# Nanobody substitutions against an ABM domain-containing protein

The nanobody covered a mixed surface on this ABM domain-containing protein: a helical patch, an acidic loop and an adjoining strand with backbone groups available for hydrogen bonding. All structures and binding outcomes here were computed, and none was measured experimentally.

Target sequence: MIYEIALLPIHPTHVDTFTHAFAEVAPLLSRAKGHVSHVLAQGIESPHQFNLIVQWQTLEDHAPGFEASEDHQVFMAHLTPYFSEEPTVYHVQGGAFETHAPTSPGGARLDDNRPTP

Starting nanobody: QVQLVESGGGSVQAGGSLRLSCAASGYTNVLFAMGWFRQAPGKEREGVAALSRMSGRTYYADSVKGRFTVSLDNAKNTVYLQMNSLKPEDTALYYCAARPSFYLDPLDPRLYTYWGQGTQVTVSA

Backbone model:
């Protein structure tokens, strides 16, 4: 399994709106061939620094697969106005995250205390 | 829908200079890195020089540092490679390439999406 790690520096004036901007184009990422899952996480030590972590089935599904697509062009065109400087992107290989619920099963949506929408 | 067209290759004596050009056309707004790669007969393609369009940062292989300069004309969507103090070992097919993202190694050819056809550079002793 491949993890894409994208370090996204965001303009301080856009930090409060970046998560919404990402949500508008996240379906383009989610429907990409070989996409498994992703998370957009905001930095705690550096709140202008966001991390986009994407699980891909293969490296080729991300680069060149998704990156050569029209969906990627729309995705990046929507997000690049938010970047304060160039992102840093790299890939790592690893297994899935471990979960610790074998004796305390999670709720219907993987968390037993999670509020319903 | 993205095309890259190289020009400016040719033959030159050692110590001479050439300037390569690469014109980008099509949907170029998302091409965040552009660069030059080369392949000599019987060798693997290697990174020569690259440029970030957002920061203007430039990157060079150790073998060309100080001799080659990469630059960009944003108005023409054209990247250049000025090659000075040319050596016979610089003889290769030179490719322009572009990428819609940035990676830790801007000279890794495996991470470039769009490629030109190549232009031959020959440096005679």
């Amino acid at each position: 399994m491949i993890y894409e790690i994208a370090l996204l520096p965001i303009h301080p004036t856009h930090v409060d709106t970046f998560t919404h901007a990402f949500a508008e184009v996240a379906p383009l990422l989610s429907r990409a061939k070989g996409h498994v899952s992703h998370v957009l996480a905001q930095g705690i030590e550096s709140p202008h620094q966001f991390n986009l972590i994407v699980q891909w089935q293969t490296l080729e599904d991300h680069a060149p697969g998704f990156e050569a697509s029209e969906d990627h062009q729309v995705f990046m065109a929507h997000l690049t106005p938010y970047f304060s400087e160039e992102p840093t992107v790299y890939h790592v290989q690893g297994g899935a995250f471990e979960t610790h619920a074998p004796t305390s099963p999670g709720g219907a949506r993987l968390d037993d205390n999670r509020p319903t929408p | 829908q993205v095309q890259l067209v190289e020009s400016g290759g040719g033959s030159v004596q050692a110590g001479g200079s050439l300037r390569l050009s690469c014109a980008a056309s099509g949907y170029t707004n998302v091409l965040f890195a552009m660069g030059w790669f080369r392949q000599a007969p019987g060798k693997e393609r290697e990174g020569v020089a690259a440029l970030s369009r957002m920061s203007g940062r430039t990157y060079y292989a150790d073998s060309v540092k100080g001799r080659f300069t990469v630059s960009l004309d944003n108005a023409k969507n054209t990247v250049y490679l000025q090659m000075n103090s040319l050596k016979p070992e610089d003889t290769a097919l030179y490719y322009c390439a572009a990428r819609p993202s940035f990676y830790l190694d801007p000279l890794d050819p495996r991470l470039y999406t769009y490629w030109g056809q190549g232009t031959q550079v020959t440096v005679s002793a």

Numbering is sequential along each chain and follows no antibody scheme. Residues named from 59 to 91 belong to the target, and all others to the nanobody. Each mutant was compared with its parent, the best design up to that point.

## 1. Y27Q/P100L/F102S

Tyr27 in CDR1 lay against target Gln73, and Pro100 in CDR3 against Glu67 and His72. Phe102 touched target Glu86 and formed a backbone hydrogen bond with Val89. Replacing all three caused a large predicted loss. No reliable binding geometry emerged, and the damage could not be assigned to one substitution.

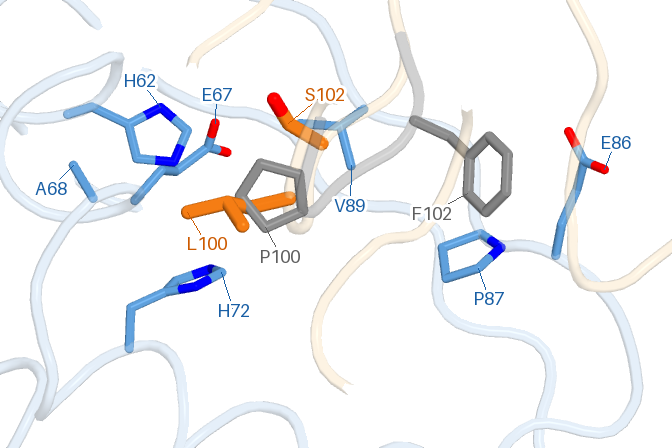
F102S and P100L overlaid on the parent's pose near target Glu67, His72, Glu86 and Val89, with old side chains gray, new ones orange and target residues blue. Here and below, any dashes link polar atoms that lie close in one sampled model; a bond that most other predictions lack is treated as absent in the text.

## 2. F32L/L104F

Phe32 in CDR1 rested on target Met76 and Thr80, while Leu104 in CDR3 met Thr88 and Tyr90 and paired with the Val89 backbone. The mutant scored below the parent. Its placement was uncertain, leaving open whether the smaller side chain at 32 or the bulkier one at 104 was responsible.

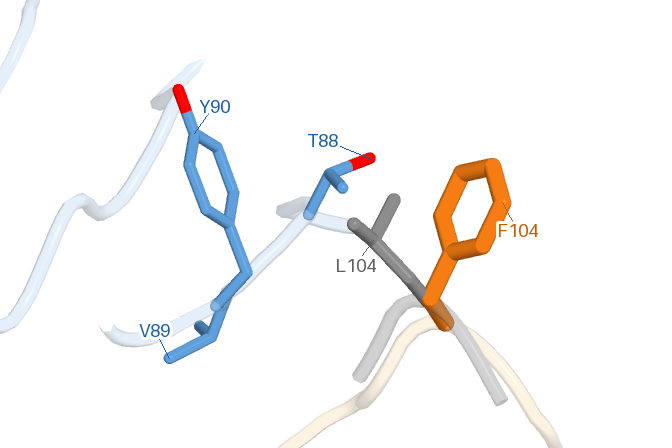
L104F beside target Thr88, Val89 and Tyr90.

## 3. S101P/F102Y

In CDR3, Ser101 only grazed target Glu67 and Val89, and Phe102 held its backbone bond to Val89. Predicted affinity decreased. The nanobody shifted, bringing Pro101 against Met76, Glu86 and Pro87 and Tyr102 against His91. The backbone bond disappeared, as did hydrogen bonds from Ser55 to Glu86 and Tyr103 to Glu67. Either proline's rigidity or the added hydroxyl may have displaced the loop.

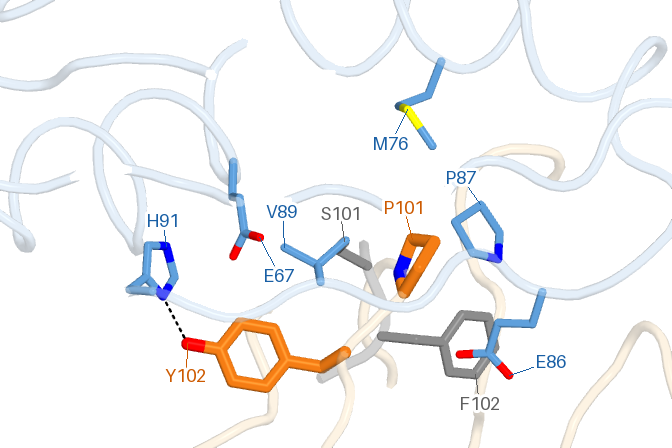
S101P and F102Y among target Met76, Glu86, Pro87, Val89 and His91.

## 4. L111Y

Leu111 in CDR3 had no persistent contact with the target. With tyrosine there, predicted binding was much stronger, and this mutant became the parent. Tyr111 reached target His91, probably because its longer, flat side chain could lie against the imidazole. Val30 also gained contact with Ala77, although Leu104 lost its backbone bond to Val89.

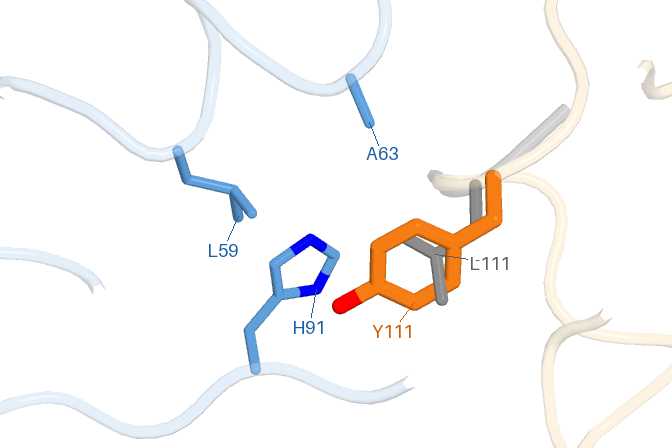
L111Y with target Leu59, Ala63 and His91.

## 5. S52Q/Y114E

Ser52 in CDR2 hydrogen-bonded to target Glu86, and Tyr114 in CDR3 brushed Glu67, Ala68 and Gln73. The pair was predicted to be strongly deleterious. Gln52 touched Glu86 without the hydrogen bond, and Glu114 made no lasting contact. Both the missing bond and the added negative charge near an acidic surface could have contributed.

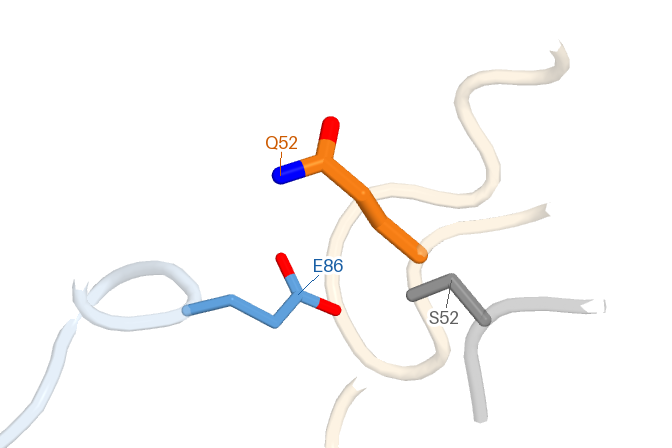
S52Q next to target Glu86.

## 6. F102L

In the parent, Phe102 nestled among target Met76, Phe83, Glu86 and Pro87. Leucine scored far below it. The backbone bond to Val89 survived and another formed with Pro87, but only Glu86 remained as a packing partner. Backbone pairing apparently could not make up for the broad surface of the phenyl ring.

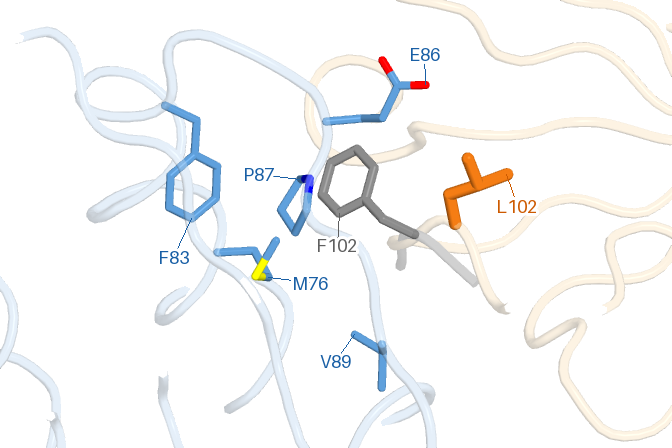
F102L amid target Met76, Phe83, Glu86, Pro87 and Val89.

## 7. Y103D/Y114F

Tyr103 in CDR3 hydrogen-bonded to target Glu67 and lay against Val89 and His91, whereas Tyr114 made only glancing contacts. Predicted affinity fell sharply, and the complex could not be modelled with confidence. Aspartate would remove the ring and might repel Glu67, though its effect was not separated from that of Y114F.

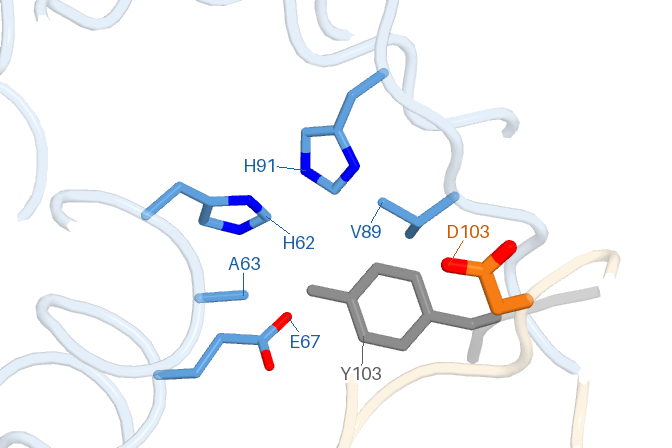
Y103D near target Glu67, Val89 and His91.

## 8. L104R/P109E/T113I

Within CDR3, Leu104 touched target Thr88, Thr113 touched Ala68, and Pro109 had no regular partner. The combination gave a predicted gain and was carried forward. Ile113 covered both Pro64 and Ala68, and Tyr111 gained a hydrogen bond to His91. Arg104 only skimmed the strand, and Glu109 stayed uninvolved. Isoleucine plausibly suited the small nonpolar patch, but none of the three was tested alone.

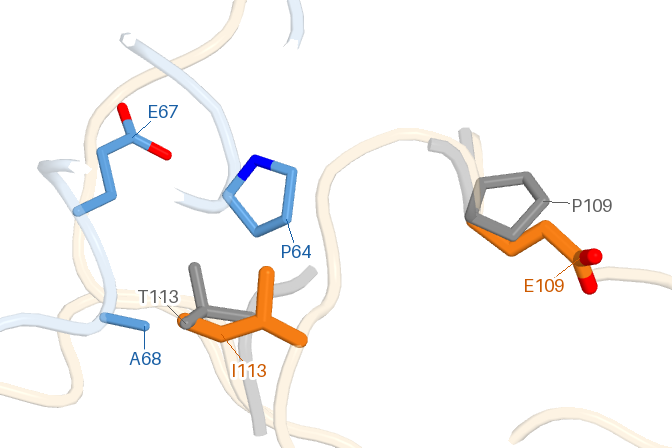
T113I and P109E with target Pro64, Glu67 and Ala68.

## 9. T28S

Thr28 in CDR1 made no sustained contact with the target. Removing its methyl group left predicted binding much weaker. Ser28 made no sustained contact either, but Val30 moved from target Gln73 to Met76, Phe102 lost Met76, and Tyr111 lost its hydrogen bond. Direct contacts did not explain the result; threonine may have helped shape CDR1.

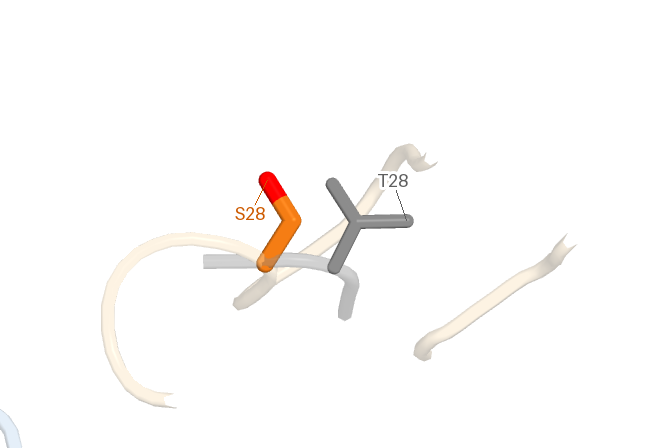
T28S, with no target residue near enough to be shown.

## 10. Y103K

Tyr103 still linked target Glu67 with Val89 and His91. Lysine brought a large predicted loss and left no dependable pose. A positive charge might seem to suit Glu67, but a flexible chain probably could not reproduce tyrosine's packing and hydrogen-bond geometry.

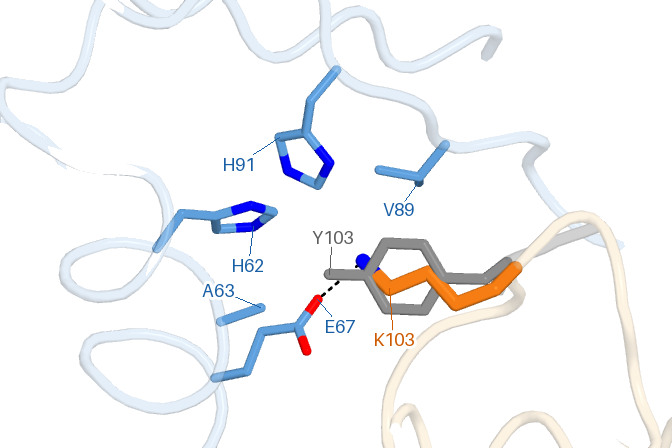
Y103K near target Glu67, Val89 and His91.

## 11. Y103F

This substitution kept the ring that met target Val89 and His91 and removed the hydroxyl available to Glu67. The mutant scored far below the parent, and its position on the target was unresolved. Together with the aspartate and lysine mutants, this suggested that position 103 needed a hydroxyl held in place by a ring.

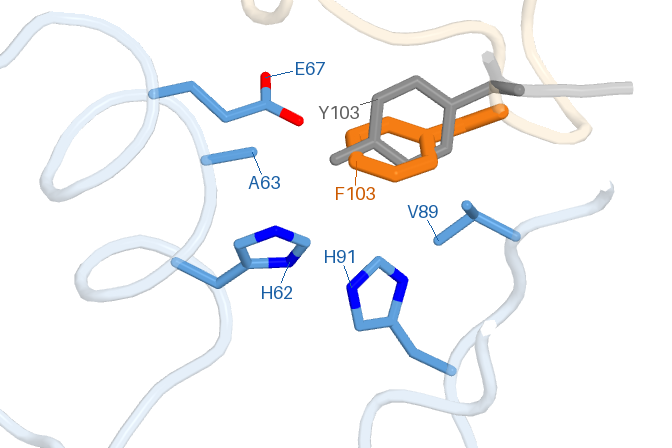
Y103F alongside target Glu67, Val89 and His91.

## 12. V30N/R99S

Val30 in CDR1 leaned on target Gln73, while Arg99 in CDR3 had no stable target contact. The change was predicted to be deleterious. Asn30 met Met76 instead, Ser99 remained unengaged, and Phe102 lost Met76 and Pro87. Poorer seating of Phe102 was a possible cause, and either substitution could have produced it.

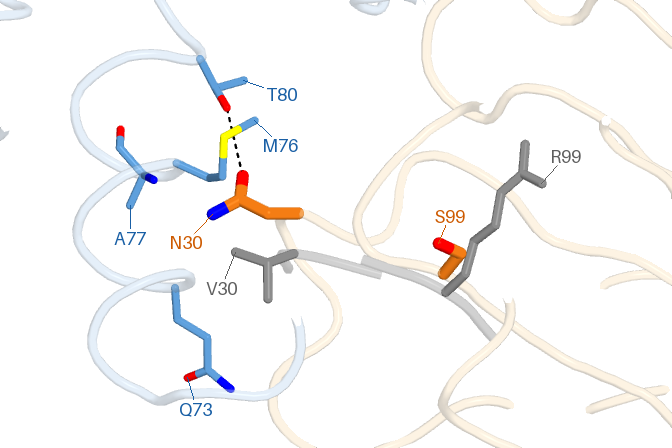
V30N and R99S with target Gln73, Met76, Ala77 and Thr80.

## 13. D105E/P106L

Neither Asp105 nor Pro106 in CDR3 consistently touched the target. Predicted affinity increased, making this mutant the parent. The new residues also stayed off the target, but in CDR2 Arg57 formed a salt bridge with Glu86 as Met54 left Phe83 and Glu85. The benefit was presumably indirect, perhaps arising from a change in loop shape.

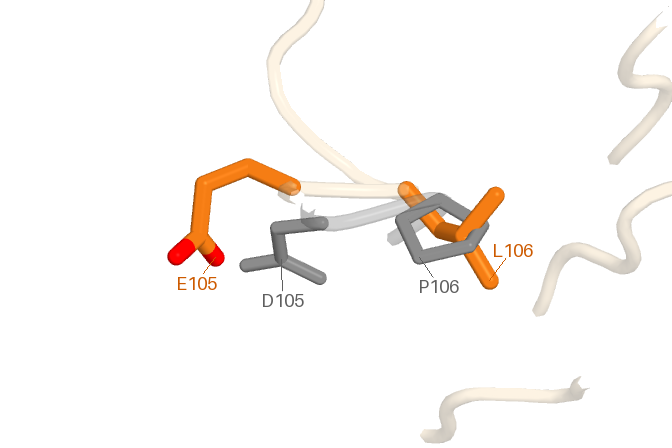
D105E and P106L, with no target residue near enough to be shown.

## 14. S52K

Ser52 hydrogen-bonded to target Glu86, which Ser55 and Arg57 also engaged. Predicted binding was far weaker with lysine. Lys52 merely touched Glu86, and both the Arg57 salt bridge and the backbone bond from Phe102 to Val89 were lost. As with glutamine, a longer side chain seemed unable to bond from this position, even with a complementary charge.

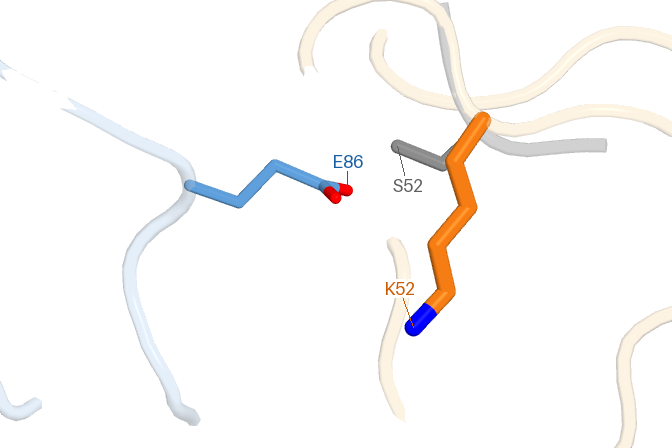
S52K next to target Glu86.

## 15. E105D

Glu105, which had no steady target partner, was returned to aspartate while Leu106 remained. The reversion was predicted to be neutral, so the parent was kept. Asp105 likewise stayed off the target. Since either acid served, P106L was the likely source of the gain in mutant 13.

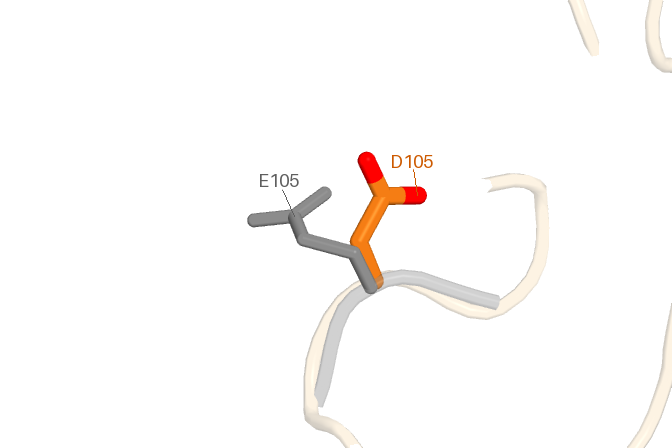
E105D, with no target residue near enough to be shown.

## The final design and the target's preferences

The best design was mutant 13, which carried L104R/D105E/P106L/P109E/L111Y/T113I. It scored far above the starting nanobody, and its interface was predicted with confidence.

Final sequence: QVQLVESGGGSVQAGGSLRLSCAASGYTNVLFAMGWFRQAPGKEREGVAALSRMSGRTYYADSVKGRFTVSLDNAKNTVYLQMNSLKPEDTALYYCAARPSFYRELLDERYYIYWGQGTQVTVSA

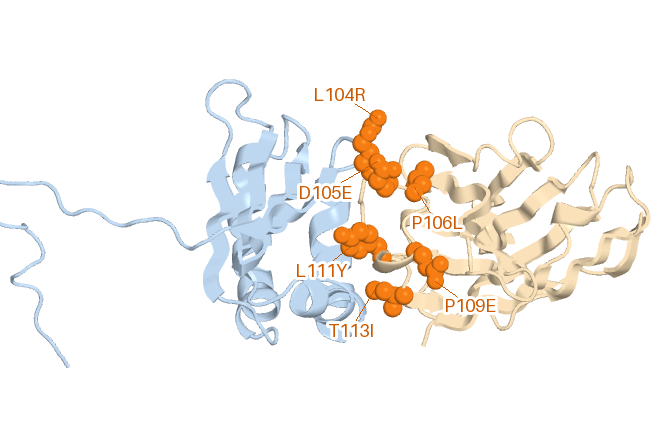
The final complex, with the target pale blue, the nanobody pale orange and side chains that differ from the start as orange spheres.

The predictions favored an aromatic CDR3. Phe102 covered target Met76, Glu86 and Pro87 while pairing with the Val89 backbone, Tyr103 hydrogen-bonded to Glu67, and Tyr111 lay against Ala63 and His91. Around target Glu86 they favored a small hydrogen-bond donor at position 52, accompanied by Ser55 and Arg57. Threonine was preferred to serine at 28, despite its lack of direct contact.

Support for other positions came from combined substitutions and was less certain. It pointed to leucine at 106, a nonpolar side chain at 113 over target Pro64 and Ala68, and keeping Tyr27, Val30, Phe32 and Pro100 against the helical patch. The predictions argued against lengthening residue 52, replacing Phe102, removing the Tyr103 hydroxyl, or trading a well-placed hydrogen bond for lysine simply because its partner was acidic.